The target is the putative uridine kinase C227.14 of Schizosaccharomyces pombe.

Target sequence: MALQVDAPDVSSYDELYNRAVELLKHQQRVLIGLAGGPGSGKSTLCAILAKAWNERFGSEIVKIIPMDGFHYSLEELDRFDNPEKARALRGAEWTFDADLFYSLVRLMKKITDRELYAPSFDHAIGDPVVDDICVEPKNRILIFEGNYLLLNKPPWSDACKLYDIKAYLPVEHSVARARVAHRHLVSGLCATEEEAIERTDRNDMINLTFVEKNMVTPDIVLQQLRLKTVKTSSL

Starting nanobody, numbered sequentially rather than by an antibody scheme: QWQLVESGGGLVQAGGSLRLSCTASGFTFSRYYMGWYRQTAGNEREWVAFITWGGKTTYADSVKGRFTISRDNAKNTVYLQMNSLKPEDTAVYYCAAVPYEGDYDYWGQGTPVTVSS

Folding the sequences together gives this model.
Amino acid sequence: MALQVDAPDVSSYDELYNRAVELLKHQQRVLIGLAGGPGSGKSTLCAILAKAWNERFGSEIVKIIPMDGFHYSLEELDRFDNPEKARALRGAEWTFDADLFYSLVRLMKKITDRELYAPSFDHAIGDPVVDDICVEPKNRILIFEGNYLLLNKPPWSDACKLYDIKAYLPVEHSVARARVAHRHLVSGLCATEEEAIERTDRNDMINLTFVEKNMVTPDIVLQQLRLKTVKTSSL
Amino acid sequence: QWQLVESGGGLVQAGGSLRLSCTASGFTFSRYYMGWYRQTAGNEREWVAFITWGGKTTYADSVKGRFTISRDNAKNTVYLQMNSLKPEDTAVYYCAAVPYEGDYDYWGQGTPVTVSS
Repeated sequence: MALQVDAPDVSSYDELYNRAVELLKHQQRVLIGLAGGPGSGKSTLCAILAKAWNERFGSEIVKIIPMDGFHYSLEELDRFDNPEKARALRGAEWTFDADLFYSLVRLMKKITDRELYAPSFDHAIGDPVVDDICVEPKNRILIFEGNYLLLNKPPWSDACKLYDIKAYLPVEHSVARARVAHRHLVSGLCATEEEAIERTDRNDMINLTFVEKNMVTPDIVLQQLRLKTVKTSSL
Repeated sequence: QWQLVESGGGLVQAGGSLRLSCTASGFTFSRYYMGWYRQTAGNEREWVAFITWGGKTTYADSVKGRFTISRDNAKNTVYLQMNSLKPEDTAVYYCAAVPYEGDYDYWGQGTPVTVSS
């Protein structure tokens, strides 16, 4: 049974929108840090919000910058002390280039009058693609989204001082567990449902708990998506 | 530790060309935007050009079509080719690693450029 979107319970999305628009009266660019752990559905939510807000505003005012583009490349992971472990645990906080991410947040906050670029992650290649996301002056609301955006650990916590709005998408552990296990099966990472669940419990659910216990206080806690016609929610 | 050294400035006649260089050390050069800035006496530094990690370039309107920024990651060097120079281009030119342009400890001494009419 898939999640369903329930229109009456979207007040937190409207609150986020209204806060961002109010800030645009005083500044050229508004930065939103939107965090959620593995299986939270944050990427899907961001895509839905960006589409809805851009339609409402009548222009591409929103640009999404996923944390995924800040993975260390496979080549970079091979230079770690234990490359096999680094590759096996890719997705853990320390396998992302947090310093580069923080540099980009600073850049995007400070420089609003020209084109700038952010990396993306190409799942077919399995690596980051430099300069793949173009941020233009018309993109006055930037939504950074990822697992560790609100982590209370430098430099992630330093980036938190630069977000105008800190948003968090919580997820019930049973829902996250089911979503992540399904993703492991569909991607081919795991051959059986039992293997996928075991891997999810051993790795992803530990990371979810780590995020929940070690994050800075968000400004807004967002309601979870309820998708009416989708059997699964992918991230 | 972190150093930026600009060179290549000088006196040139209007319409002429100069190529500036900036050599970096003490940081992972290839992982930063690099920028050129210029400053005239009594004014704040003005952005001139950026070059991204992957080599995409962006220019201030006042220099578009005349200036070209480039980088050589193997030499830890960023360049500014300045063509069709105007007296208004007279300034001290600085490079910086973006976003560190606001921290004077991460700027070089600059290289002066004078364009005579």

Every structure and outcome here is a computed prediction, and nothing has been measured.

## Proline in CDR3

The binder's Glu101 rests against the target's Lys110. What happens with Glu101Pro?

The change is predicted to be slightly beneficial, and this mutant becomes the running best. Pro101 only grazes target Arg106, while the binder's Pro99 gains contact with target Leu107. Proline restricts the backbone, so it may help by shaping the loop.

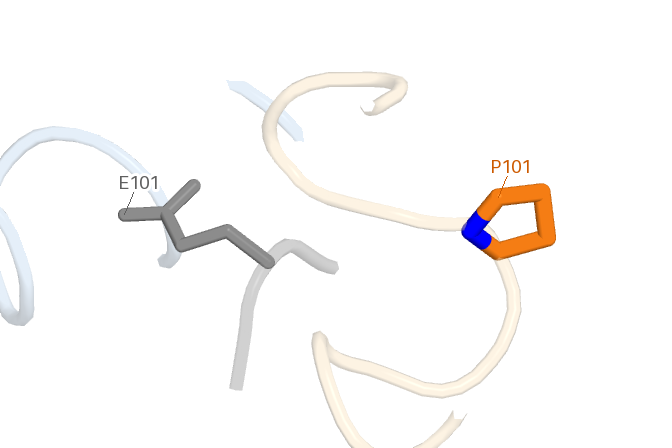
Glu101Pro, with the old binder laid onto the new pose, the old side chain gray and the new orange; target residues, blue in close-ups, are too distant to appear. Only one of the repeated predictions is pictured each time, with dashes for its possible hydrogen bonds; the text counts only contacts that most of the models share.

## A larger ring at 50

In the binder, Phe50 lies against target Leu116, and Pro101 grazes target Arg106. How does Phe50Trp/Pro101Glu fare?

It is predicted to be slightly deleterious, and the running best stands. Trp50 covers target Ile111, Arg114 and Leu116, and Glu101 forms a salt bridge with target Lys110, but the binder's Pro99 loses its packing against target Arg106 and Leu107. Giving up Pro101 could explain the setback without any harm from the tryptophan.

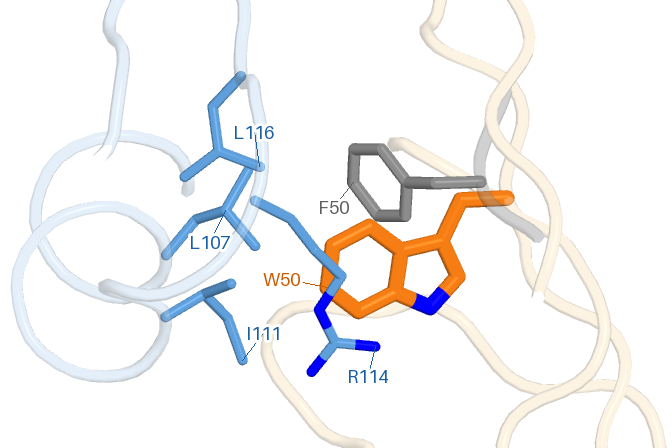
Phe50Trp beside target Leu107, Ile111, Arg114 and Leu116.

## Two glutamates

The binder's Pro101 and Asp103 both brush target Arg106. Does Pro101Glu/Asp103Glu make a difference?

The pair is predicted to be neutral and is not kept. Glu101 meets target Tyr102 but sits near the like charge of target Asp158, and Glu103 finds no lasting partner. Neither acid gains a salt bridge, which may be why nothing improves.

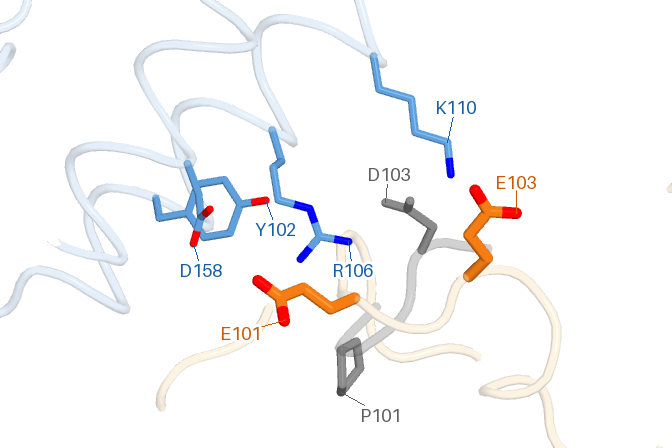
Pro101Glu/Asp103Glu with target Tyr102, Arg106, Lys110 and Asp158.

## Isoleucine in CDR2

The binder's Thr58 hardly reaches target Arg114 and Glu115, and Pro101 still skims target Arg106. What should we expect from Thr58Ile/Pro101Glu?

This mutant is predicted to be beneficial and takes over as the running best. Ile58 lies against target Glu115 and Tyr117, while Glu101 touches target Lys110 and makes a backbone hydrogen bond to it. Only Thr58Ile now separates the design from the start, so it earns the credit, probably because the larger side chain makes steadier contact around target Glu115.

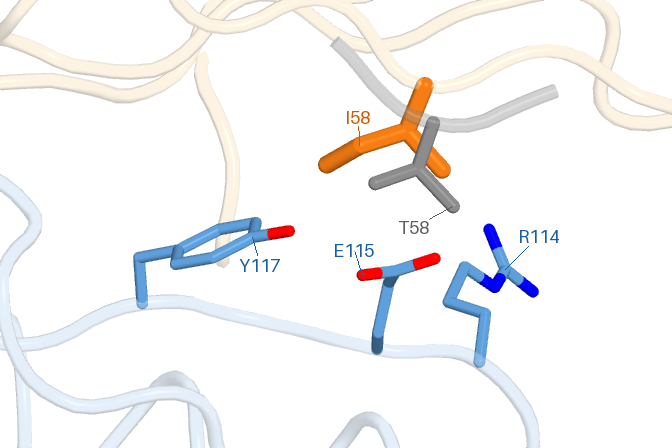
Thr58Ile with target Arg114, Glu115 and Tyr117.

## Valine at 50

The binder's Phe50 now spans target Ile111, Arg114 and Leu116. What does Phe50Val do?

The prediction is strongly deleterious, so phenylalanine stays. The mutant cannot be placed reliably on the target, leaving no new contacts to read. Valine is hydrophobic too, but presumably too short to cover a patch that both phenylalanine and tryptophan reach.

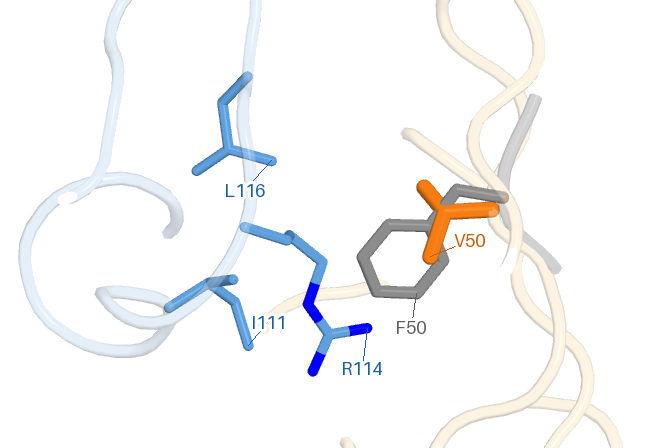
Phe50Val with target Ile111, Arg114 and Leu116.

## Positions 98 and 101

The binder's Val98 sits on target Leu107, and Glu101 contacts target Lys110. Where does Val98Ile/Glu101Pro take us?

It is predicted to be slightly beneficial, and both changes are carried forward. Ile98 lightly touches target Leu107 and Ile111, Pro101 has no stable contact, and the binder's Arg31 gains packing against target Leu100. The earlier proline result could account for a gain this small, so the contribution of Ile98 is uncertain.

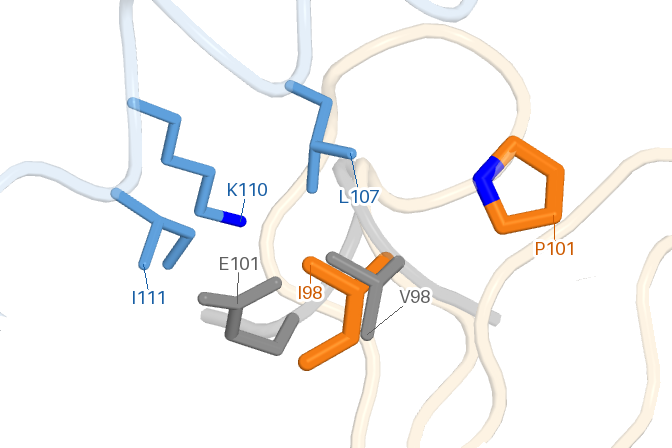
Val98Ile/Glu101Pro near target Leu107, Lys110 and Ile111.

## Positions 30 and 104

Neither Ser30 nor Tyr104 of the binder keeps any contact with the target. Will Ser30Arg/Tyr104His matter?

The pair is predicted to be beneficial and joins the running best. Yet neither Arg30 nor His104 holds on to the target, so the contacts do not explain the gain, and we cannot say which change supplies it.

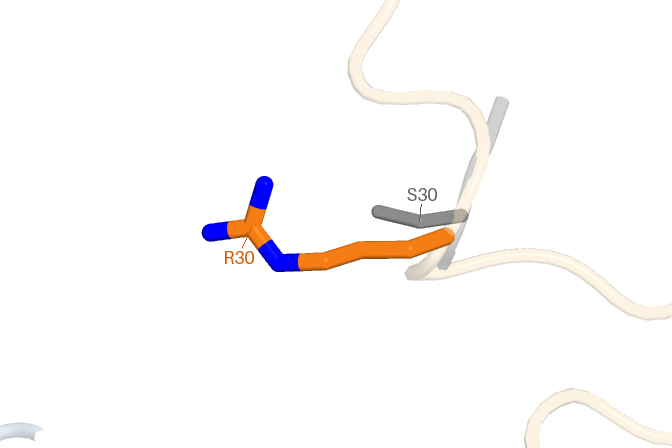
Ser30Arg, with no target residue near enough to draw.

## A change in each loop

The binder's Arg31 forms a salt bridge with target Asp97, touches Leu100 and makes a backbone hydrogen bond to Ser103. Binder Lys56 lies along target Tyr117 and Asp131, and binder Ile98 meets target Leu107. What comes of Arg31Lys/Lys56Trp/Ile98Met?

This mutant is predicted to be strongly deleterious and is dropped. No dependable arrangement of the complex emerges. A bulky tryptophan may fit poorly where a flexible lysine lay beside an aspartate, but three interface residues change together and none can be singled out.

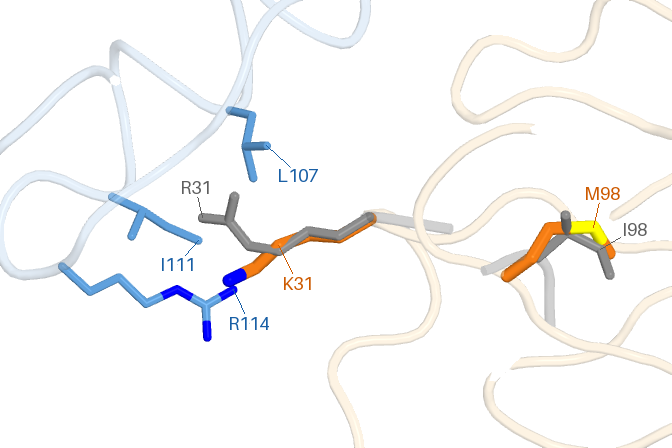
Arg31Lys and Ile98Met, with the old binder laid onto the new pose, and target Leu107, Ile111 and Arg114.

## Shorter side chains at 31 and 58

The binder's Arg31 still engages target Asp97, Leu100 and Ser103, and its Ile58 contacts target Glu115 and Tyr117. How about Arg31Asn/Ile58Val?

The predicted effect is neutral, and the running best is unchanged. Asn31 loses the salt bridge but keeps the contact with target Leu100 and the backbone bond to Ser103, while Val58 retains only target Glu115. The bridge may be dispensable, or offset by new contacts such as a hydrogen bond from binder Tyr32 to target Arg106.

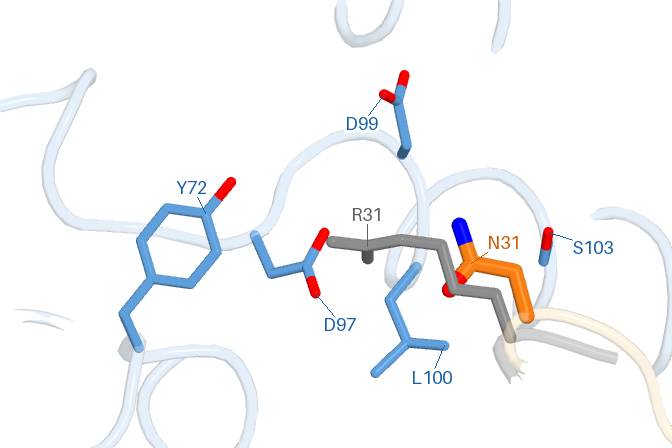
Arg31Asn among target Tyr72, Asp97, Asp99, Leu100 and Ser103.

## Three starting residues

The binder's Arg30 and His104 have no regular target partner, and Pro101 just reaches target Arg106. What if all three revert, in Arg30Ser/Pro101Glu/His104Tyr?

The reversion is predicted to be strongly deleterious and is discarded. Glu101 gains a salt bridge with target Lys110 and leans on Arg106, while Ser30 and Tyr104 stay out of contact. Elsewhere some contacts form and others lapse, including that of binder Ile58 with target Glu115. These shifts do not clearly explain so large a loss, but they show that a new salt bridge guarantees little.

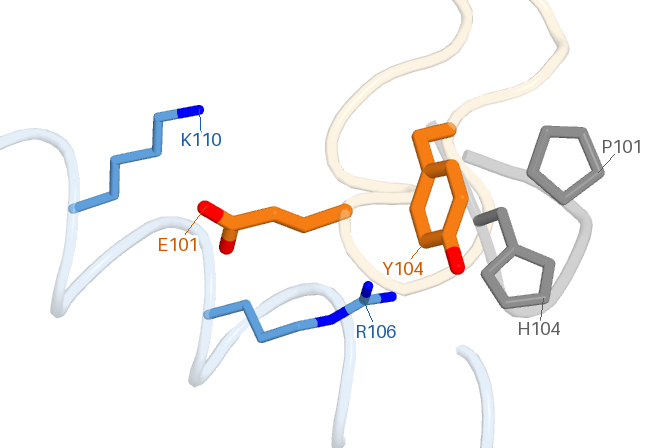
Pro101Glu and His104Tyr, with the old binder laid onto the new pose, and target Arg106 and Lys110.

## Positions 97, 100 and 104

The binder's Tyr100 makes a backbone hydrogen bond to target Arg106, whereas its Ala97 and His104 make no lasting contact. Which way does Ala97Thr/Tyr100Glu/His104Tyr go?

It is predicted to be deleterious, so the running best holds. Glu100 keeps the backbone bond and adds a salt bridge to target Lys110, while Thr97 and Tyr104 remain off the target. Binder Phe50 loses target Leu116, and binder Ile58 loses target Tyr117. An indirect effect on how the loops sit is possible, though its source is not isolated.

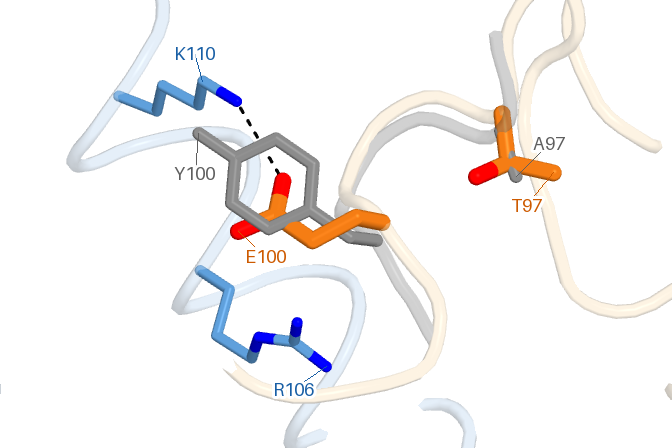
Tyr100Glu and Ala97Thr with target Arg106 and Lys110.

## Positions 100, 104 and 106

Again the binder's Tyr100 has its backbone bond to target Arg106, and its His104 and Tyr106 lack steady contacts. What of Tyr100Glu/His104Phe/Tyr106His?

This combination is predicted to be slightly beneficial and becomes the running best. Glu100 keeps the bond and pairs with target Lys110, while Phe104 and His106 find no partner. The binder's Arg30 and Arg31 gain salt bridges to target Asp97 and Asp99, respectively. Better charge matching plausibly helps, but Glu100 makes the same bridge in the previous mutant, so the accompanying changes matter.

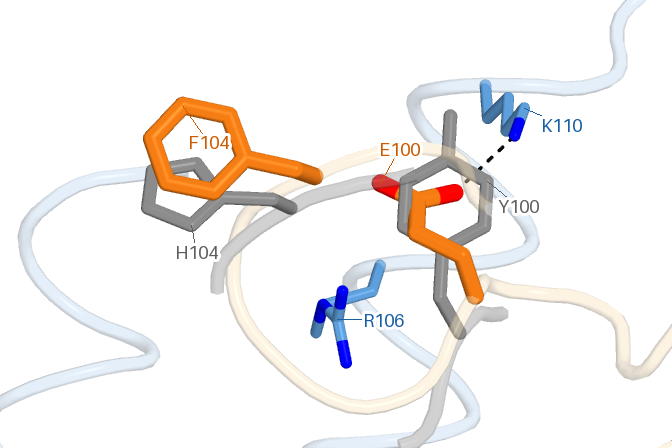
Tyr100Glu and His104Phe with target Arg106 and Lys110.

## Three different rings

The binder's Trp53 covers target Leu100 and Leu104, its Ile58 meets target Glu115 and Tyr117, and its Phe104 has no partner. What follows from Trp53Phe/Ile58His/Phe104Tyr?

The mutant is predicted to be neutral and is set aside. Phe53 reaches both leucines and His58 keeps target Glu115, although binder Thr52 loses packing against target Tyr117 and Asp131. The leucine patch apparently does not need the full bulk of tryptophan.

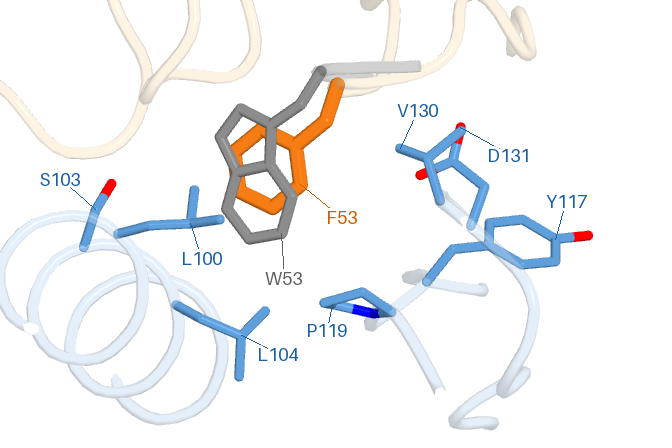
Trp53Phe with nearby target residues, including Leu100, Leu104, Tyr117 and Asp131.

## The flanks of CDR3

The binder's Ala96, Phe104 and His106 all lack stable target contacts. Does Ala96Thr/Phe104Tyr/His106Tyr shift anything?

These changes are predicted to be neutral, and none is kept. The new residues also stay off the target. The binder's Arg30 and Arg31 lose their respective bridges to target Asp97 and Asp99, while its Glu100 adds packing against target Lys110. This suggests that those two bridges contribute only modestly.

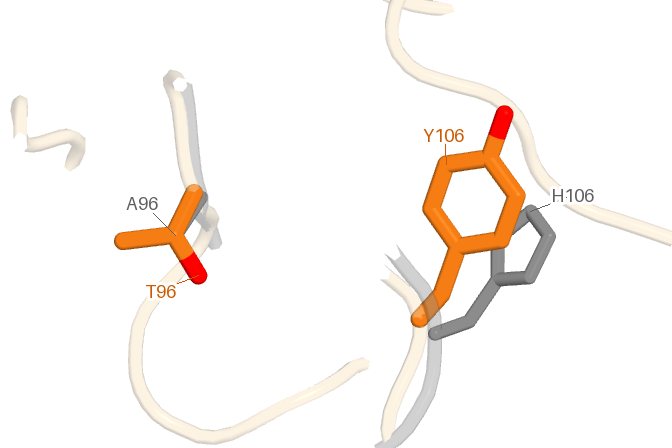
Ala96Thr and His106Tyr, with no target residue close enough to show.

## Isoleucine in CDR1

The binder's Tyr33 lies against target Leu107 and Leu116 and hydrogen-bonds to the backbone of target Tyr117. How does the design respond to Tyr33Ile?

The change is predicted to be strongly deleterious, and tyrosine remains. The mutant has no trustworthy placement on the target. Isoleucine lacks both the ring's reach and the hydroxyl, so it probably gives up the packing and the hydrogen bond together.

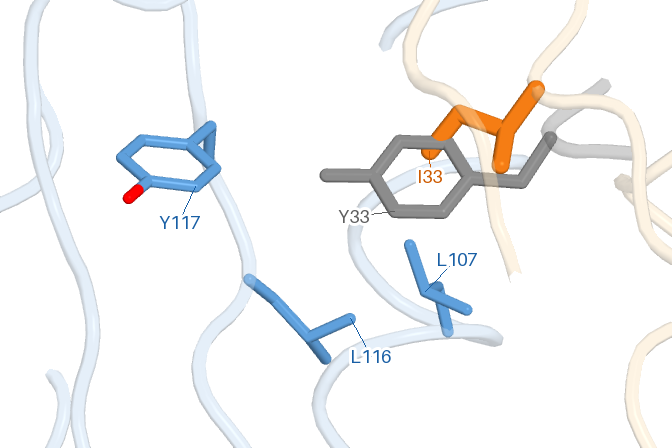
Tyr33Ile with target Leu107, Leu116 and Tyr117.

## Positions 53 and 58

The binder's Trp53 still rests on target Leu100 and Leu104, and its Ile58 on target Glu115 and Tyr117. What would you guess for Trp53Phe/Ile58Gln?

The outcome is predicted to be neutral, leaving the running best in place. Phe53 contacts both leucines, and Gln58 hydrogen-bonds to the backbone of target Glu115. A polar contact there may be able to stand in for hydrophobic packing.

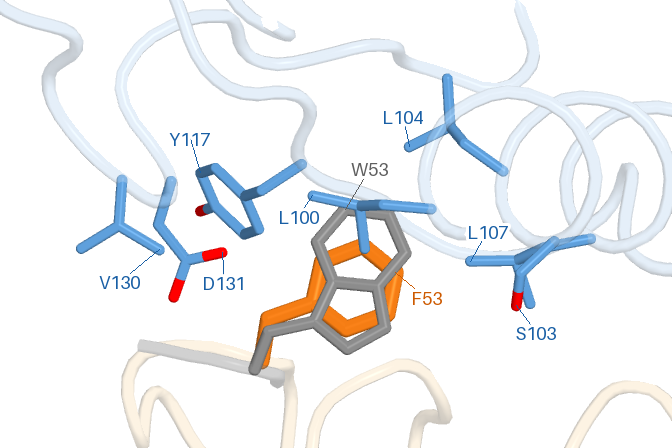
Trp53Phe amid target residues including Leu100, Ser103, Leu104 and Leu107.

## Leucine at 53

The binder's Trp53 presents a broad aromatic face to target Leu100 and Leu104. What happens with Trp53Leu alone?

It is predicted to be slightly beneficial and is carried forward. Leu53 keeps only target Leu104. Binder Thr52 loses packing against target Tyr117 and Asp131, and binder Ile58 loses target Tyr117. A smaller hydrophobic residue may sit more comfortably, although the contacts alone do not explain the gain.

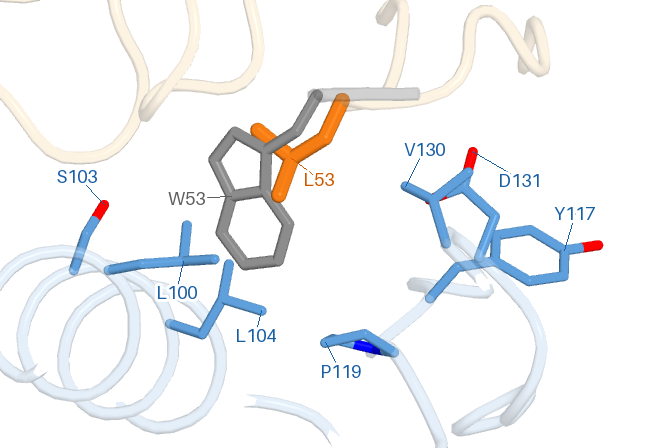
Trp53Leu with surrounding target residues, including Leu100, Leu104, Tyr117 and Asp131.

## What this target wants

The best design overall carries Ser30Arg/Trp53Leu/Thr58Ile/Val98Ile/Tyr100Glu/Glu101Pro/Tyr104Phe/Tyr106His. Together these changes are predicted to be strongly beneficial relative to the start, and the interface is modelled with confidence.

Final sequence: QWQLVESGGGLVQAGGSLRLSCTASGFTFRRYYMGWYRQTAGNEREWVAFITLGGKTIYADSVKGRFTISRDNAKNTVYLQMNSLKPEDTAVYYCAAIPEPGDFDHWGQGTPVTVSS

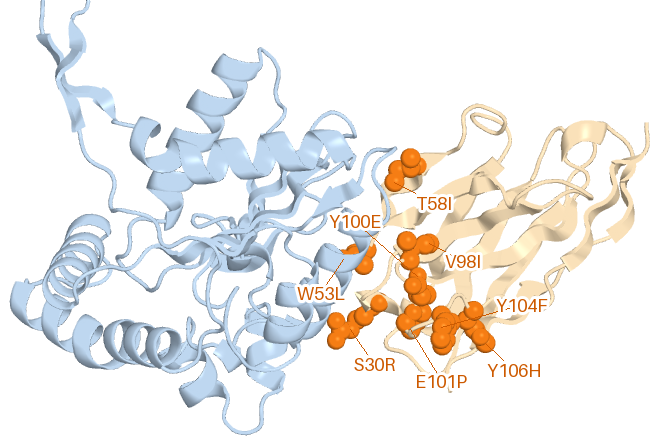
The whole final complex, with the target pale blue, the binder pale orange and side chains that differ from the start as orange spheres.

Above all, the predictions favor aromatic residues at binder positions 33 and 50, over the target's hydrophobic Leu107, Ile111 and Leu116. Tyr33 also bonds to the backbone of target Tyr117, and Phe50 shares target Arg114 with the binder's Trp47. The binder's Ile98 and Pro99 add further cover around target Leu107.

The surrounding positions appear more forgiving. Binder position 53 suits a hydrophobic side chain against target Leu104, with leucine slightly ahead. Position 58 suits a residue that engages target Glu115: isoleucine improves on threonine, and valine, histidine and glutamine are tolerated in combinations. The binder's Thr52, Gly54 and Lys56 gather around target Asp131, though none is tested alone.

The favored design also matches charges, with binder Arg30 beside target Glu76, Arg31 beside target Asp97 and Asp99, and Glu100 beside target Lys110. At binder position 101, proline is modestly preferred despite making little contact.

The predictions argue against replacing the rings at 33 and 50 with short branched side chains, and against the combination Arg31Lys/Lys56Trp/Ile98Met. They also warn against judging a change by its salt bridges alone, or assuming that residues with little target contact can be changed freely.